The target in this example was a cupredoxin domain-containing protein from unclassified Roseateles. Cupredoxins are a family of small proteins best known for binding copper and carrying electrons. The chain shown may be one domain of the full sequence.

Target sequence: MTMMMKRRTVLPLVAGLLAAGLTRAQPAPRVIEITAQRFRFTPRVIPLKAGEHVLLKITALDFPHGFFVPDFDKRVDLVPGRAVEFALTAPGPGKLHFLCDNFCGEGHEGMDGYFEVAKA

The binder was a minibinder of 92 residues, and it met the target through its third and fourth helices.

Starting binder sequence: QLPEITYKDSVKFLKSLVDIVENNDDEEEIKKEIKKAAKEFFEKYGIPMYYDEDFIEYMKSVAKELINGSEEKIERQHKIFKELAEVQRANQ

This is the structural model for those sequences.
């Protein structure tokens, strides 16, 4: 399969659509950095406001881990040497839990944290 | 250019790790055998890997999880190996 990148892969009208998208664009999400290592996430408690859009950048410091948010049924694999992106929108007020879903040894059962979601 | 880790080889490697953990009670022997198996696997693909204590403990944890593991867990671990290979090759 030839991967062909045309010199002009977009039509002028497509460029217009991108500009229209700007008028509907939301602000760039707040970036939150999280590190994972045996047996903790740092930070473990992350304050959010209901409806807030955030981009998590998650890095494993020692070896591969998982990052799982059960309430969203959403997960990513974490590997050392590469930040993994995880986008989310904060739900209503309360705790939104996350945990490591890859076994990482004795003490794994406590490798979790939560977003503390406040009213908007 | 570089060969990709095949699912068949991942399965063979993972089963060997489970065998090591199930058939040994000596922690130092387990670590030694895991290191040997991991070197054979990753070096077959030319992947630069550091076989330090953290990596060996990680491999041991993987083996323990797979003693009663499902096909889903094996598939996930294969994907992790491929991602690990990509990162290690990029960091040379």
């Amino acid at each position: 399969m030839t991967m062909m990148m045309k010199r002009r892969t977009v039509l002028p009208l497509v460029a217009g659509l991108l500009a229209a998208g700007l008028t509907r664009a939301q602000p760039a999400p707040r970036v939150i950095e999280i590190t994972a290592q045996r047996f903790r996430f740092t930070p473990r408690v992350i304050p959010l406001k209901a409806g807030e859009h955030v981009l998590l950048k998650i890095t494993a410091l020692d070896f591969p881990h998982g990052f799982f948010v059960p309430d969203f049924d959403k997960r990513v694999d974490l590997v050392p040497g590469r930040a993994v992106e995880f986008a989310l929108t904060a739900p209503g007020p309360g705790k939104l839990h996350f945990l490591c879903d890859n076994f990482c040894g004795e003490g794994h059962e406590g490798m979790d944290g939560y977003f503390e979601v406040a009213k908007a | 250019q570089l060969p990709e880790i095949t699912y068949k080889d991942s399965v063979k490697f993972l089963k060997s790790l489970v065998d090591i953990v199930e058939n040994n009670d000596d922690e130092e022997e387990i670590k030694k055998e895991i290191k040997k198996a991991a070197k054979e696997f990753f070096e077959k693909y030319g992947i630069p890997m550091y076989y330090d204590e953290d990596f060996i403990e990680y491999m041991k944890s993987v083996a323990k999880e797979l003693i009663n593991g499902s096909e889903e867990k094996i598939e996930r671990q294969h994907k992790i190996f491929k991602e690990l290979a990509e990162v290690q090759r990029a960091n040379q």

The target's site was built mostly from loops, with Arg75 and Asp77 contributed by strands. It offered a nonpolar patch at Phe63 and Pro64, another surface at Phe103 and Cys104, and several charged residues, among them Arg38, Arg75, Asp77 and Arg82. In the starting design, helix 3 of the binder covered the two nonpolar surfaces, with Glu57 paired to the target's Arg38. Helix 4 ran past the charged residues and the target's Val79 and Gly81. The structures and the binding outcomes described here are all computed estimates, and only experiments could confirm them. Each variant was compared with the best design so far, called the template, which at the outset was the starting design.

The first variant combined Y58E, on helix 3 of the binder, with V87L, on helix 4. Assuming the binder acquired both edits, the complex with the target was predicted to be far less stable, so the template stayed as it was. In the template, the binder's Tyr58 lay against the target's Phe63 and Pro64, while Val87 rested on Gly81 and Arg82. The model found no reliable placement for the variant, so its new contacts could not be read. A negative charge facing a nonpolar patch is a plausible cause, but the two edits were made together and neither can be blamed alone.

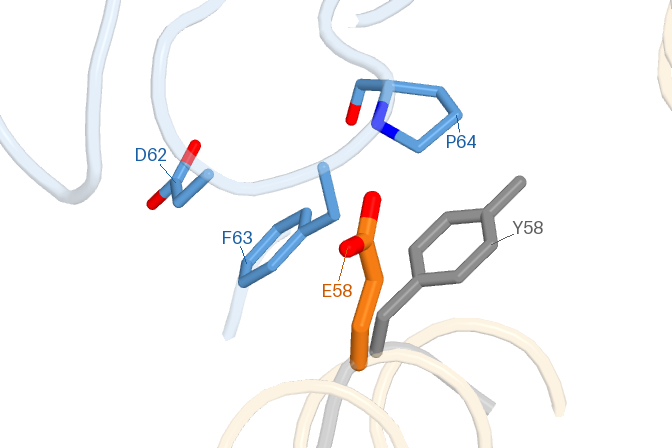
Close-up of Y58E laid onto the earlier design's pose, with the old side chain in gray, the new one in orange, and the target's Asp62, Phe63 and Pro64 in blue. Dashes in these pictures mark polar contacts in a single prediction; some don't hold up in repeat predictions, and the text doesn't count them.

The next variant carried E83W, on helix 4 of the binder. In terms of binding the target, this edit presumably made the binder far inferior to the template, which was kept. Glu83 had rested against the target's Val79 and formed a salt bridge with Arg82. Tryptophan is large and uncharged, so it could not keep that salt bridge, and its bulk may also have been hard to fit. The predicted pose was too uncertain to show where the new ring would go.

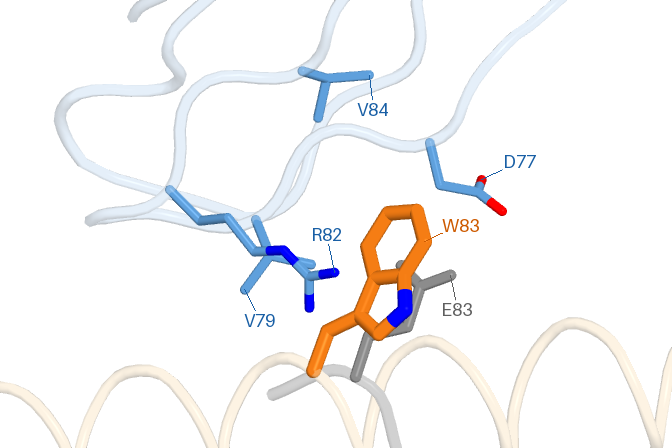
Close-up of E83W, with the target's Asp77, Val79, Arg82 and Val84.

A90E came next, near the end of the binder's helix 4. Its annotation was affinity-neutral, as a prediction, and the template did not change. Ala90 had made no steady contact with the target, whereas Glu90 was modelled in a salt bridge with the target's Arg82. That residue was already paired with Glu83 and Glu86 of the binder, so a further negative charge perhaps had little to add. A new contact is not necessarily a gain in predicted binding.

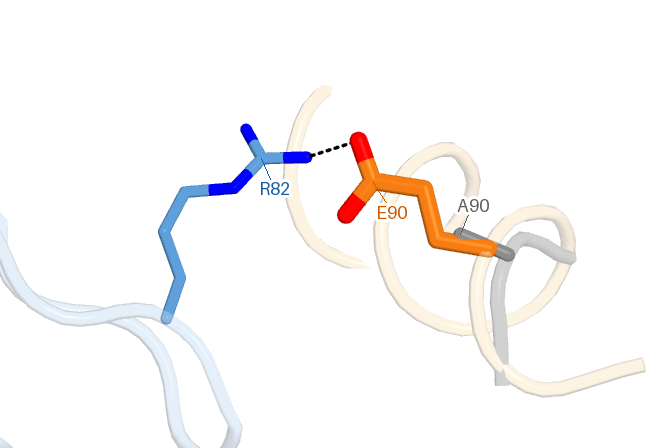
Close-up of A90E, with the target's Arg82.

The following variant carried I80Y, in the middle of the binder's helix 4. Assuming the binder acquired this edit, the complex was predicted to be far less stable, and the template was retained. Ile80 had lain against the target's Pro64 and Asp77. Tyrosine is larger and brings a polar hydroxyl group, which may not have suited the space Ile80 occupied. No dependable pose emerged to show how it might have been accommodated.

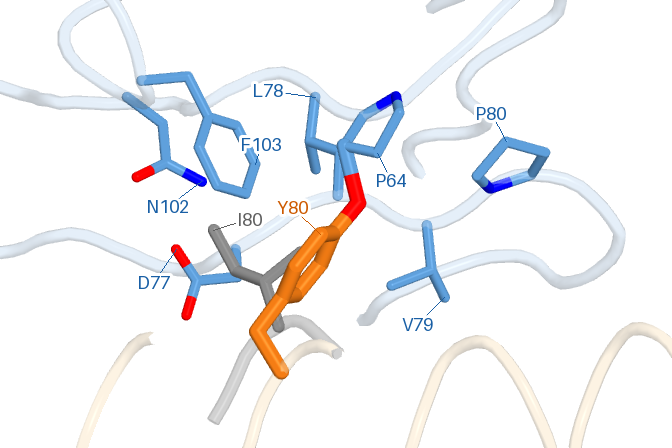
Close-up of I80Y, with target residues including Pro64, Asp77, Val79 and Phe103.

Two edits on helix 4 of the binder, R76M and K79R, were then made together. In terms of binding the target, they presumably made the binder superior to the template, and the variant became the new template. Arg76 had sat against the target's Arg75, which has the same charge; Met76 instead touched the target's Asn102. At position 79 the salt bridge with the target's Asp77 was kept, although Arg79 now lay near Arg75. The binder's Glu83 also gained a contact with Asp77. Relief of the repulsion at position 76 may have contributed, but this variant could not show how the gain was divided between the edits.

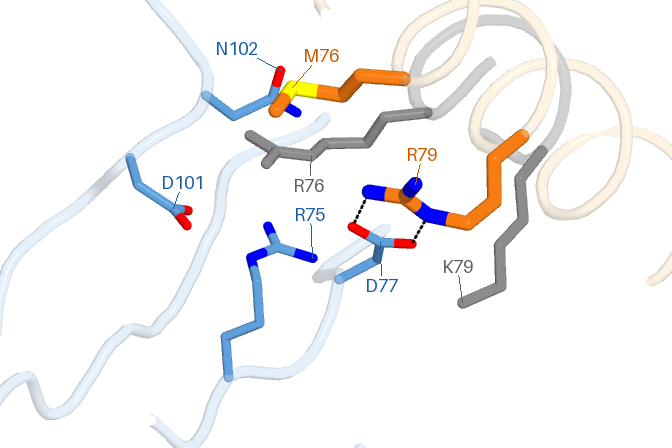
Close-up of R76M and K79R, with the target's Arg75, Asp77, Asp101 and Asn102.

Y58N returned to helix 3 of the binder. Its annotation was affinity-reducing, again a prediction, so the template was kept. Tyr58 had rested on both Phe63 and Pro64 of the target; Asn58 still reached Phe63 but lost Pro64. Asparagine is smaller and has no aromatic ring, so it probably covered this nonpolar patch less well.

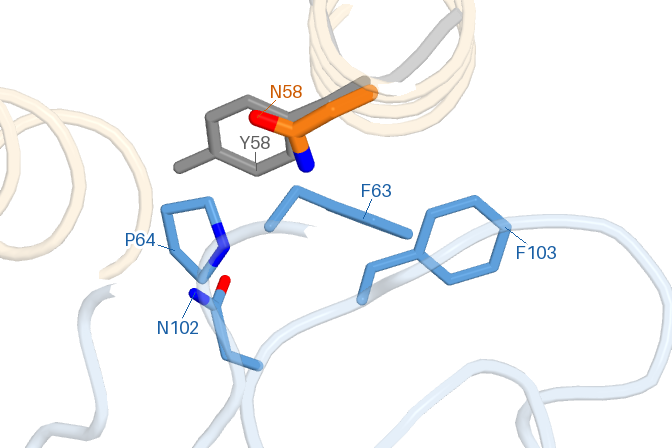
Close-up of Y58N, with the target's Phe63, Pro64, Asn102 and Phe103.

The next variant carried R79K, which restored the original lysine while leaving Met76 in place. Assuming the binder acquired this edit, the complex was predicted to be far less stable, and the template stood. Arg79 had formed a salt bridge with the target's Asp77 despite the nearby positive charge of Arg75. Lysine has the same charge, but arginine spreads it over a broader group, which may have suited this spot better. The variant's own pose was not predicted with confidence. The comparison is still informative: with Met76 present, the predicted advantage depended on Arg79, and R76M by itself did not account for it.

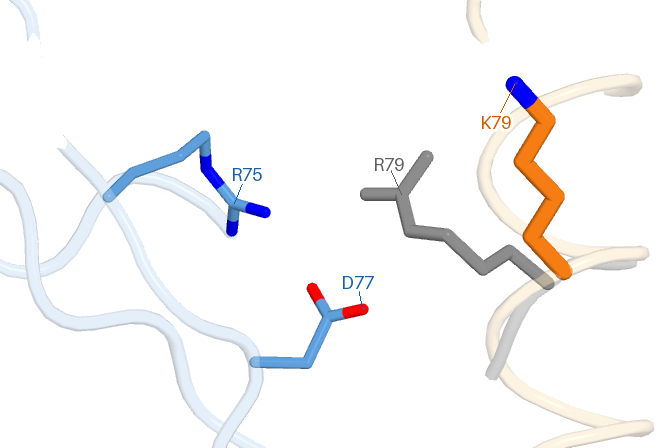
Close-up of R79K laid onto the earlier design's pose, with the target's Arg75 and Asp77.

Y58F, on helix 3 of the binder, was then paired with E83D, on helix 4. In terms of binding the target, the pair presumably made the binder far inferior to the template, which remained in use. Tyr58 had covered the target's Phe63 and Pro64. Glu83 had touched Asp77 and Val79 and held its salt bridge with Arg82, even with the like charge of Asp77 close by. Phenylalanine lacks tyrosine's hydroxyl, and aspartate is shorter than glutamate, so either loss could have mattered. With no trustworthy pose and two edits at once, the cause stayed open.

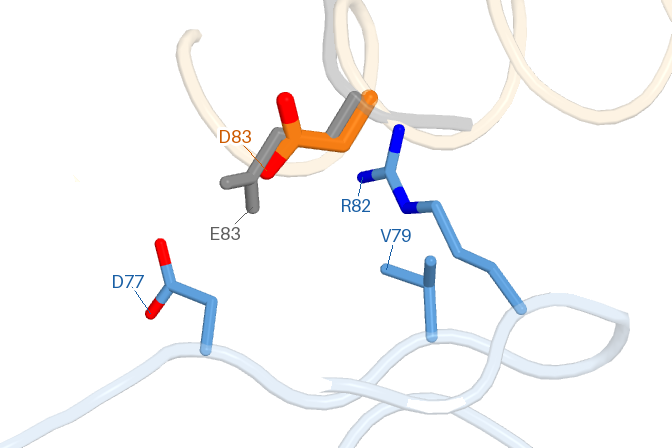
Close-up of E83D, with the target's Asp77, Val79 and Arg82.

Y58M tested the same helix 3 position on its own. Its annotation was strongly affinity-reducing, as a prediction, and the template was unchanged. Methionine is nonpolar, as the patch formed by the target's Phe63 and Pro64 is, but it has neither the aromatic ring nor the hydroxyl of tyrosine. Their absence is a likely reason for the result, though the model gave no clear pose in which to check the contacts.

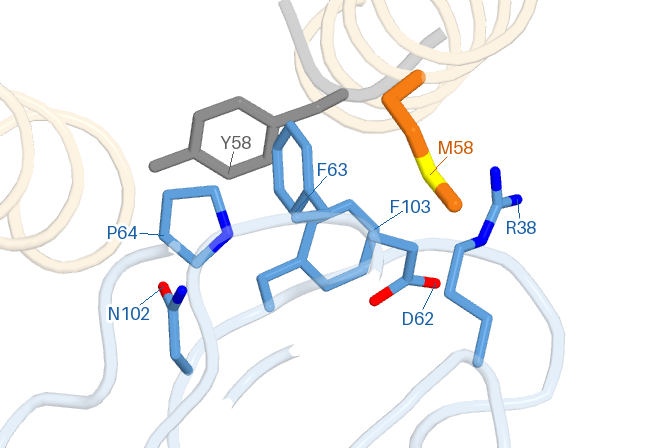
Close-up of Y58M, with target residues including Asp62, Phe63, Pro64 and Asn102.

Y58I placed a branched nonpolar side chain at that position. Assuming the binder acquired this edit, the complex was predicted to be far less stable, and the template was carried on. Again the contacts of Tyr58 with the target's Phe63 and Pro64 were at stake, and again the variant's placement was unresolved. Isoleucine, like methionine, lacks the ring and the hydroxyl, so being nonpolar was apparently not enough here.

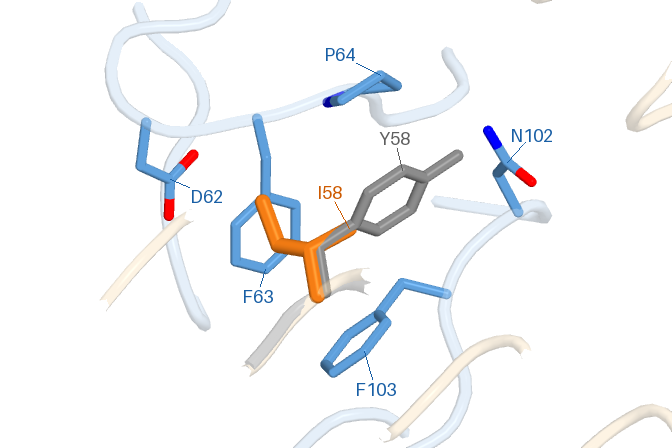
Close-up of Y58I laid onto the earlier design's pose, with target residues including Phe63, Pro64, Asn102 and Phe103.

L84E changed a residue on helix 4 of the binder. In terms of binding the target, this edit presumably made the binder far inferior to the template, which was kept. Leu84 had lain against the target's Pro64 and Val79, both nonpolar. Glutamate would put a negative charge among them, which probably accounts for the loss, although the pose was too poorly defined to show the outcome directly.

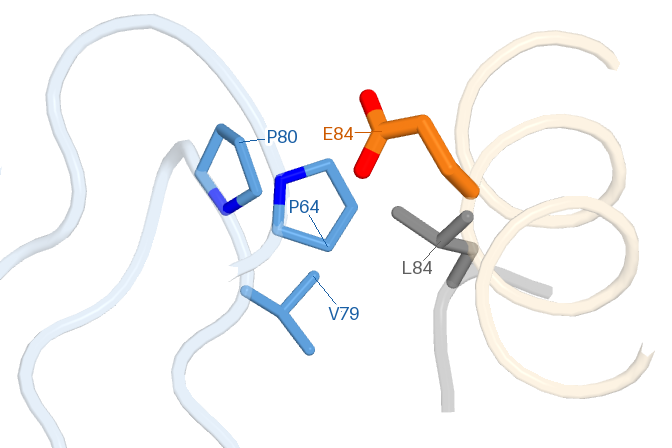
Close-up of L84E, with the target's Pro64, Val79 and Pro80.

D54N, on helix 3 of the binder, was next combined with V87L, on helix 4. The annotation for the pair was strongly affinity-reducing, as a prediction, so the template stayed. Asp54 had been in contact with the target's Asp62, and Val87 with Gly81 and Arg82. D54N removed a negative charge, while V87L lengthened a nonpolar side chain. Without a reliable pose, the contacts could not show which change did the harm.

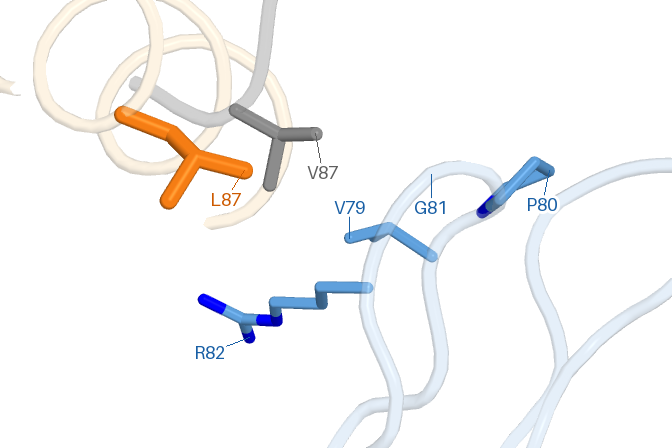
Close-up of V87L laid onto the earlier design's pose, with the target's Val79, Pro80, Gly81 and Arg82.

F81L lay on helix 4 of the binder, at a position with no steady contact with the target. Assuming the binder acquired this edit, the complex was predicted to be more stable, and the variant became the template. Leu81 did not touch the target either. The visible change was elsewhere: the binder's Tyr58 gained a hydrogen bond to the target's Asn102. A smaller side chain at position 81 may have let the binder settle slightly differently, but the contacts do not establish this.

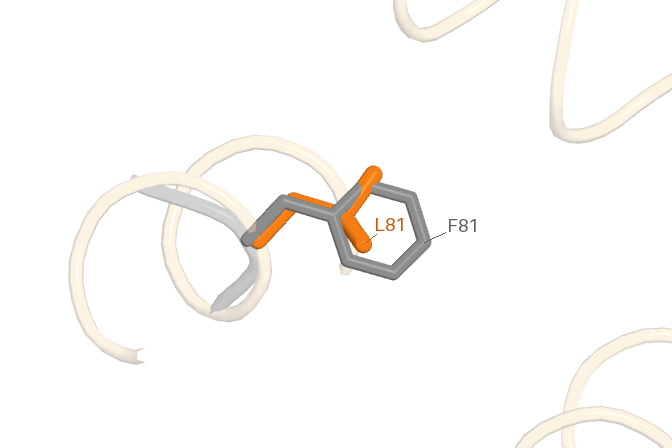
Close-up of F81L, with no target residue close enough to be drawn.

E83M came back to helix 4 of the binder. In terms of binding the target, this edit presumably made the binder inferior to the template, which was retained. Glu83 had touched the target's Asp77, Val79 and Arg82 and formed a salt bridge with Arg82. Met83 kept the contacts with Asp77 and Val79 but lost Arg82 altogether. Removing the like charge beside Asp77 evidently did not compensate, so the missing salt bridge is the likeliest reason.

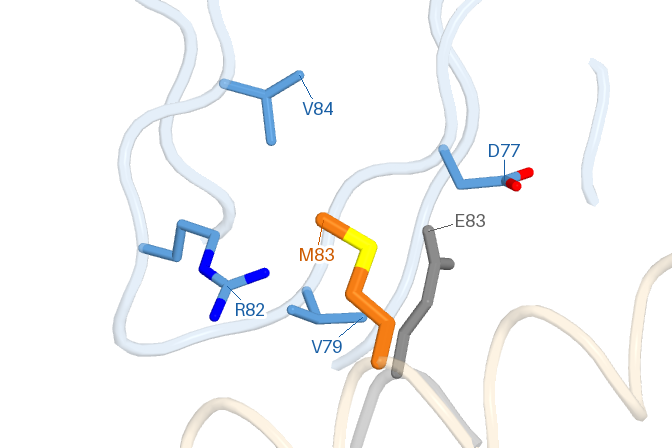
Close-up of E83M, with the target's Asp77, Val79, Arg82 and Val84.

D54E, on helix 3 of the binder, was then joined with L84F, on helix 4. The annotation for the pair was strongly affinity-reducing, as a prediction, and the template did not change. Residue 54 exchanged its contact with the target's Asp62 for one with Phe63. Residue 84 kept Pro64 but exchanged Val79 for Pro80. The binder's Phe55 gained a contact with Phe63, while Tyr58 lost its hydrogen bond to Asn102 and Ile80 lost Val79. The larger side chains may have disturbed their neighbors, but the two effects cannot be separated.

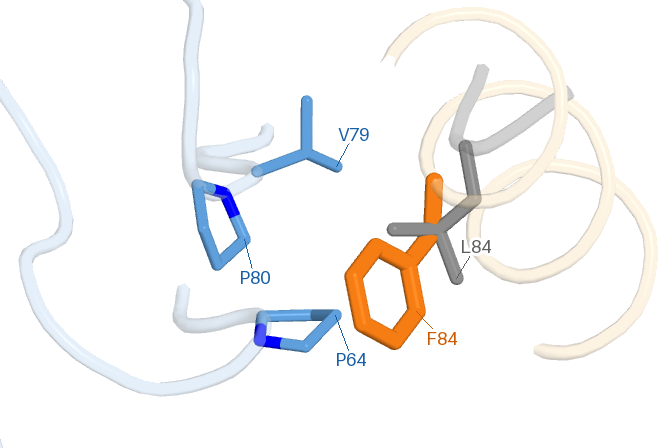
Close-up of L84F, with the target's Pro64, Val79 and Pro80.

A63G changed a residue on helix 3 of the binder that had no steady contact with the target. Assuming the binder acquired this edit, the complex was predicted to be more stable, and the variant became the template. Gly63 made no contact of its own, but the binder's Asp54 gained a salt bridge with the target's Arg38. Glycine is smaller and more flexible than alanine, which may have allowed a small adjustment in the helix; the contacts alone do not prove it.

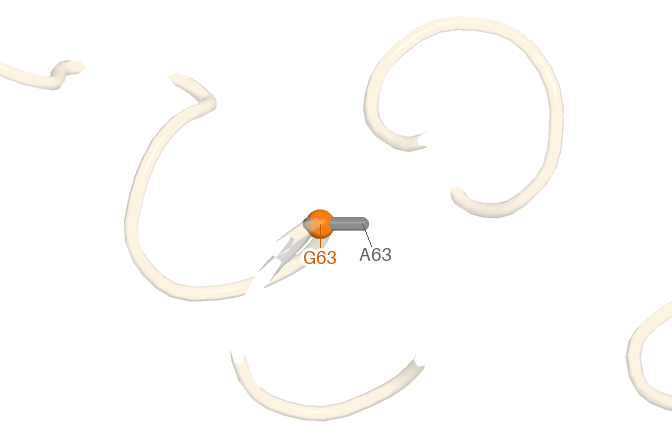
Close-up of A63G, with no target residue close enough to be drawn.

This last variant was the best overall, combining R76M, K79R, F81L and A63G. It was predicted to bind far better than the starting design.

Final binder sequence: QLPEITYKDSVKFLKSLVDIVENNDDEEEIKKEIKKAAKEFFEKYGIPMYYDEDFIEYMKSVGKELINGSEEKIEMQHRILKELAEVQRANQ

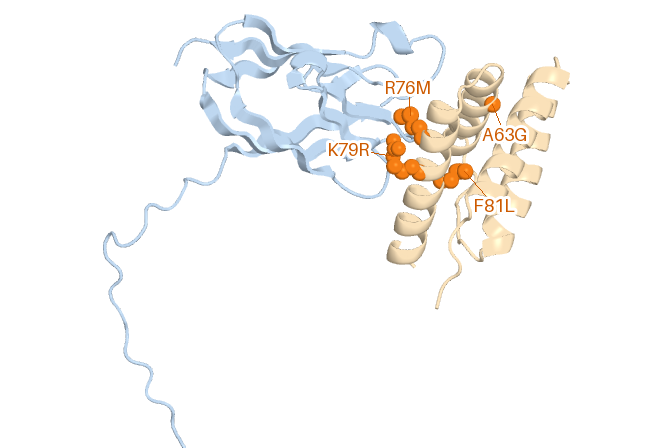
The whole final complex, with the target in pale blue, the binder in pale orange, and the side chains that differ from the start as orange spheres.

For this target, the predictions favored a binder that matched each part of the site with a different kind of side chain. Position 58 favored tyrosine, which covered the target's Phe63 and Pro64 and, in the final model, also bonded to Asn102; asparagine, methionine and isoleucine each fared worse alone, while glutamate and phenylalanine were tried only alongside other edits. Positions 80 and 84 favored their original isoleucine and leucine against Pro64 and Val79. A tyrosine at 80 or a charge at 84 was best avoided, and phenylalanine at 84 remained doubtful because it was tested only in a pair.

Among the charged positions, 83 favored glutamate, whose salt bridge with the target's Arg82 seemed to outweigh the nearby Asp77. Position 79 favored arginine facing Asp77, at least with methionine at 76. Aspartate at 54 and valine at 87 were kept, but their replacements were never tested alone, so the case for them is weaker. Finally, F81L and A63G showed that positions without target contacts can still matter in the predictions, while A90E showed that an added salt bridge need not help.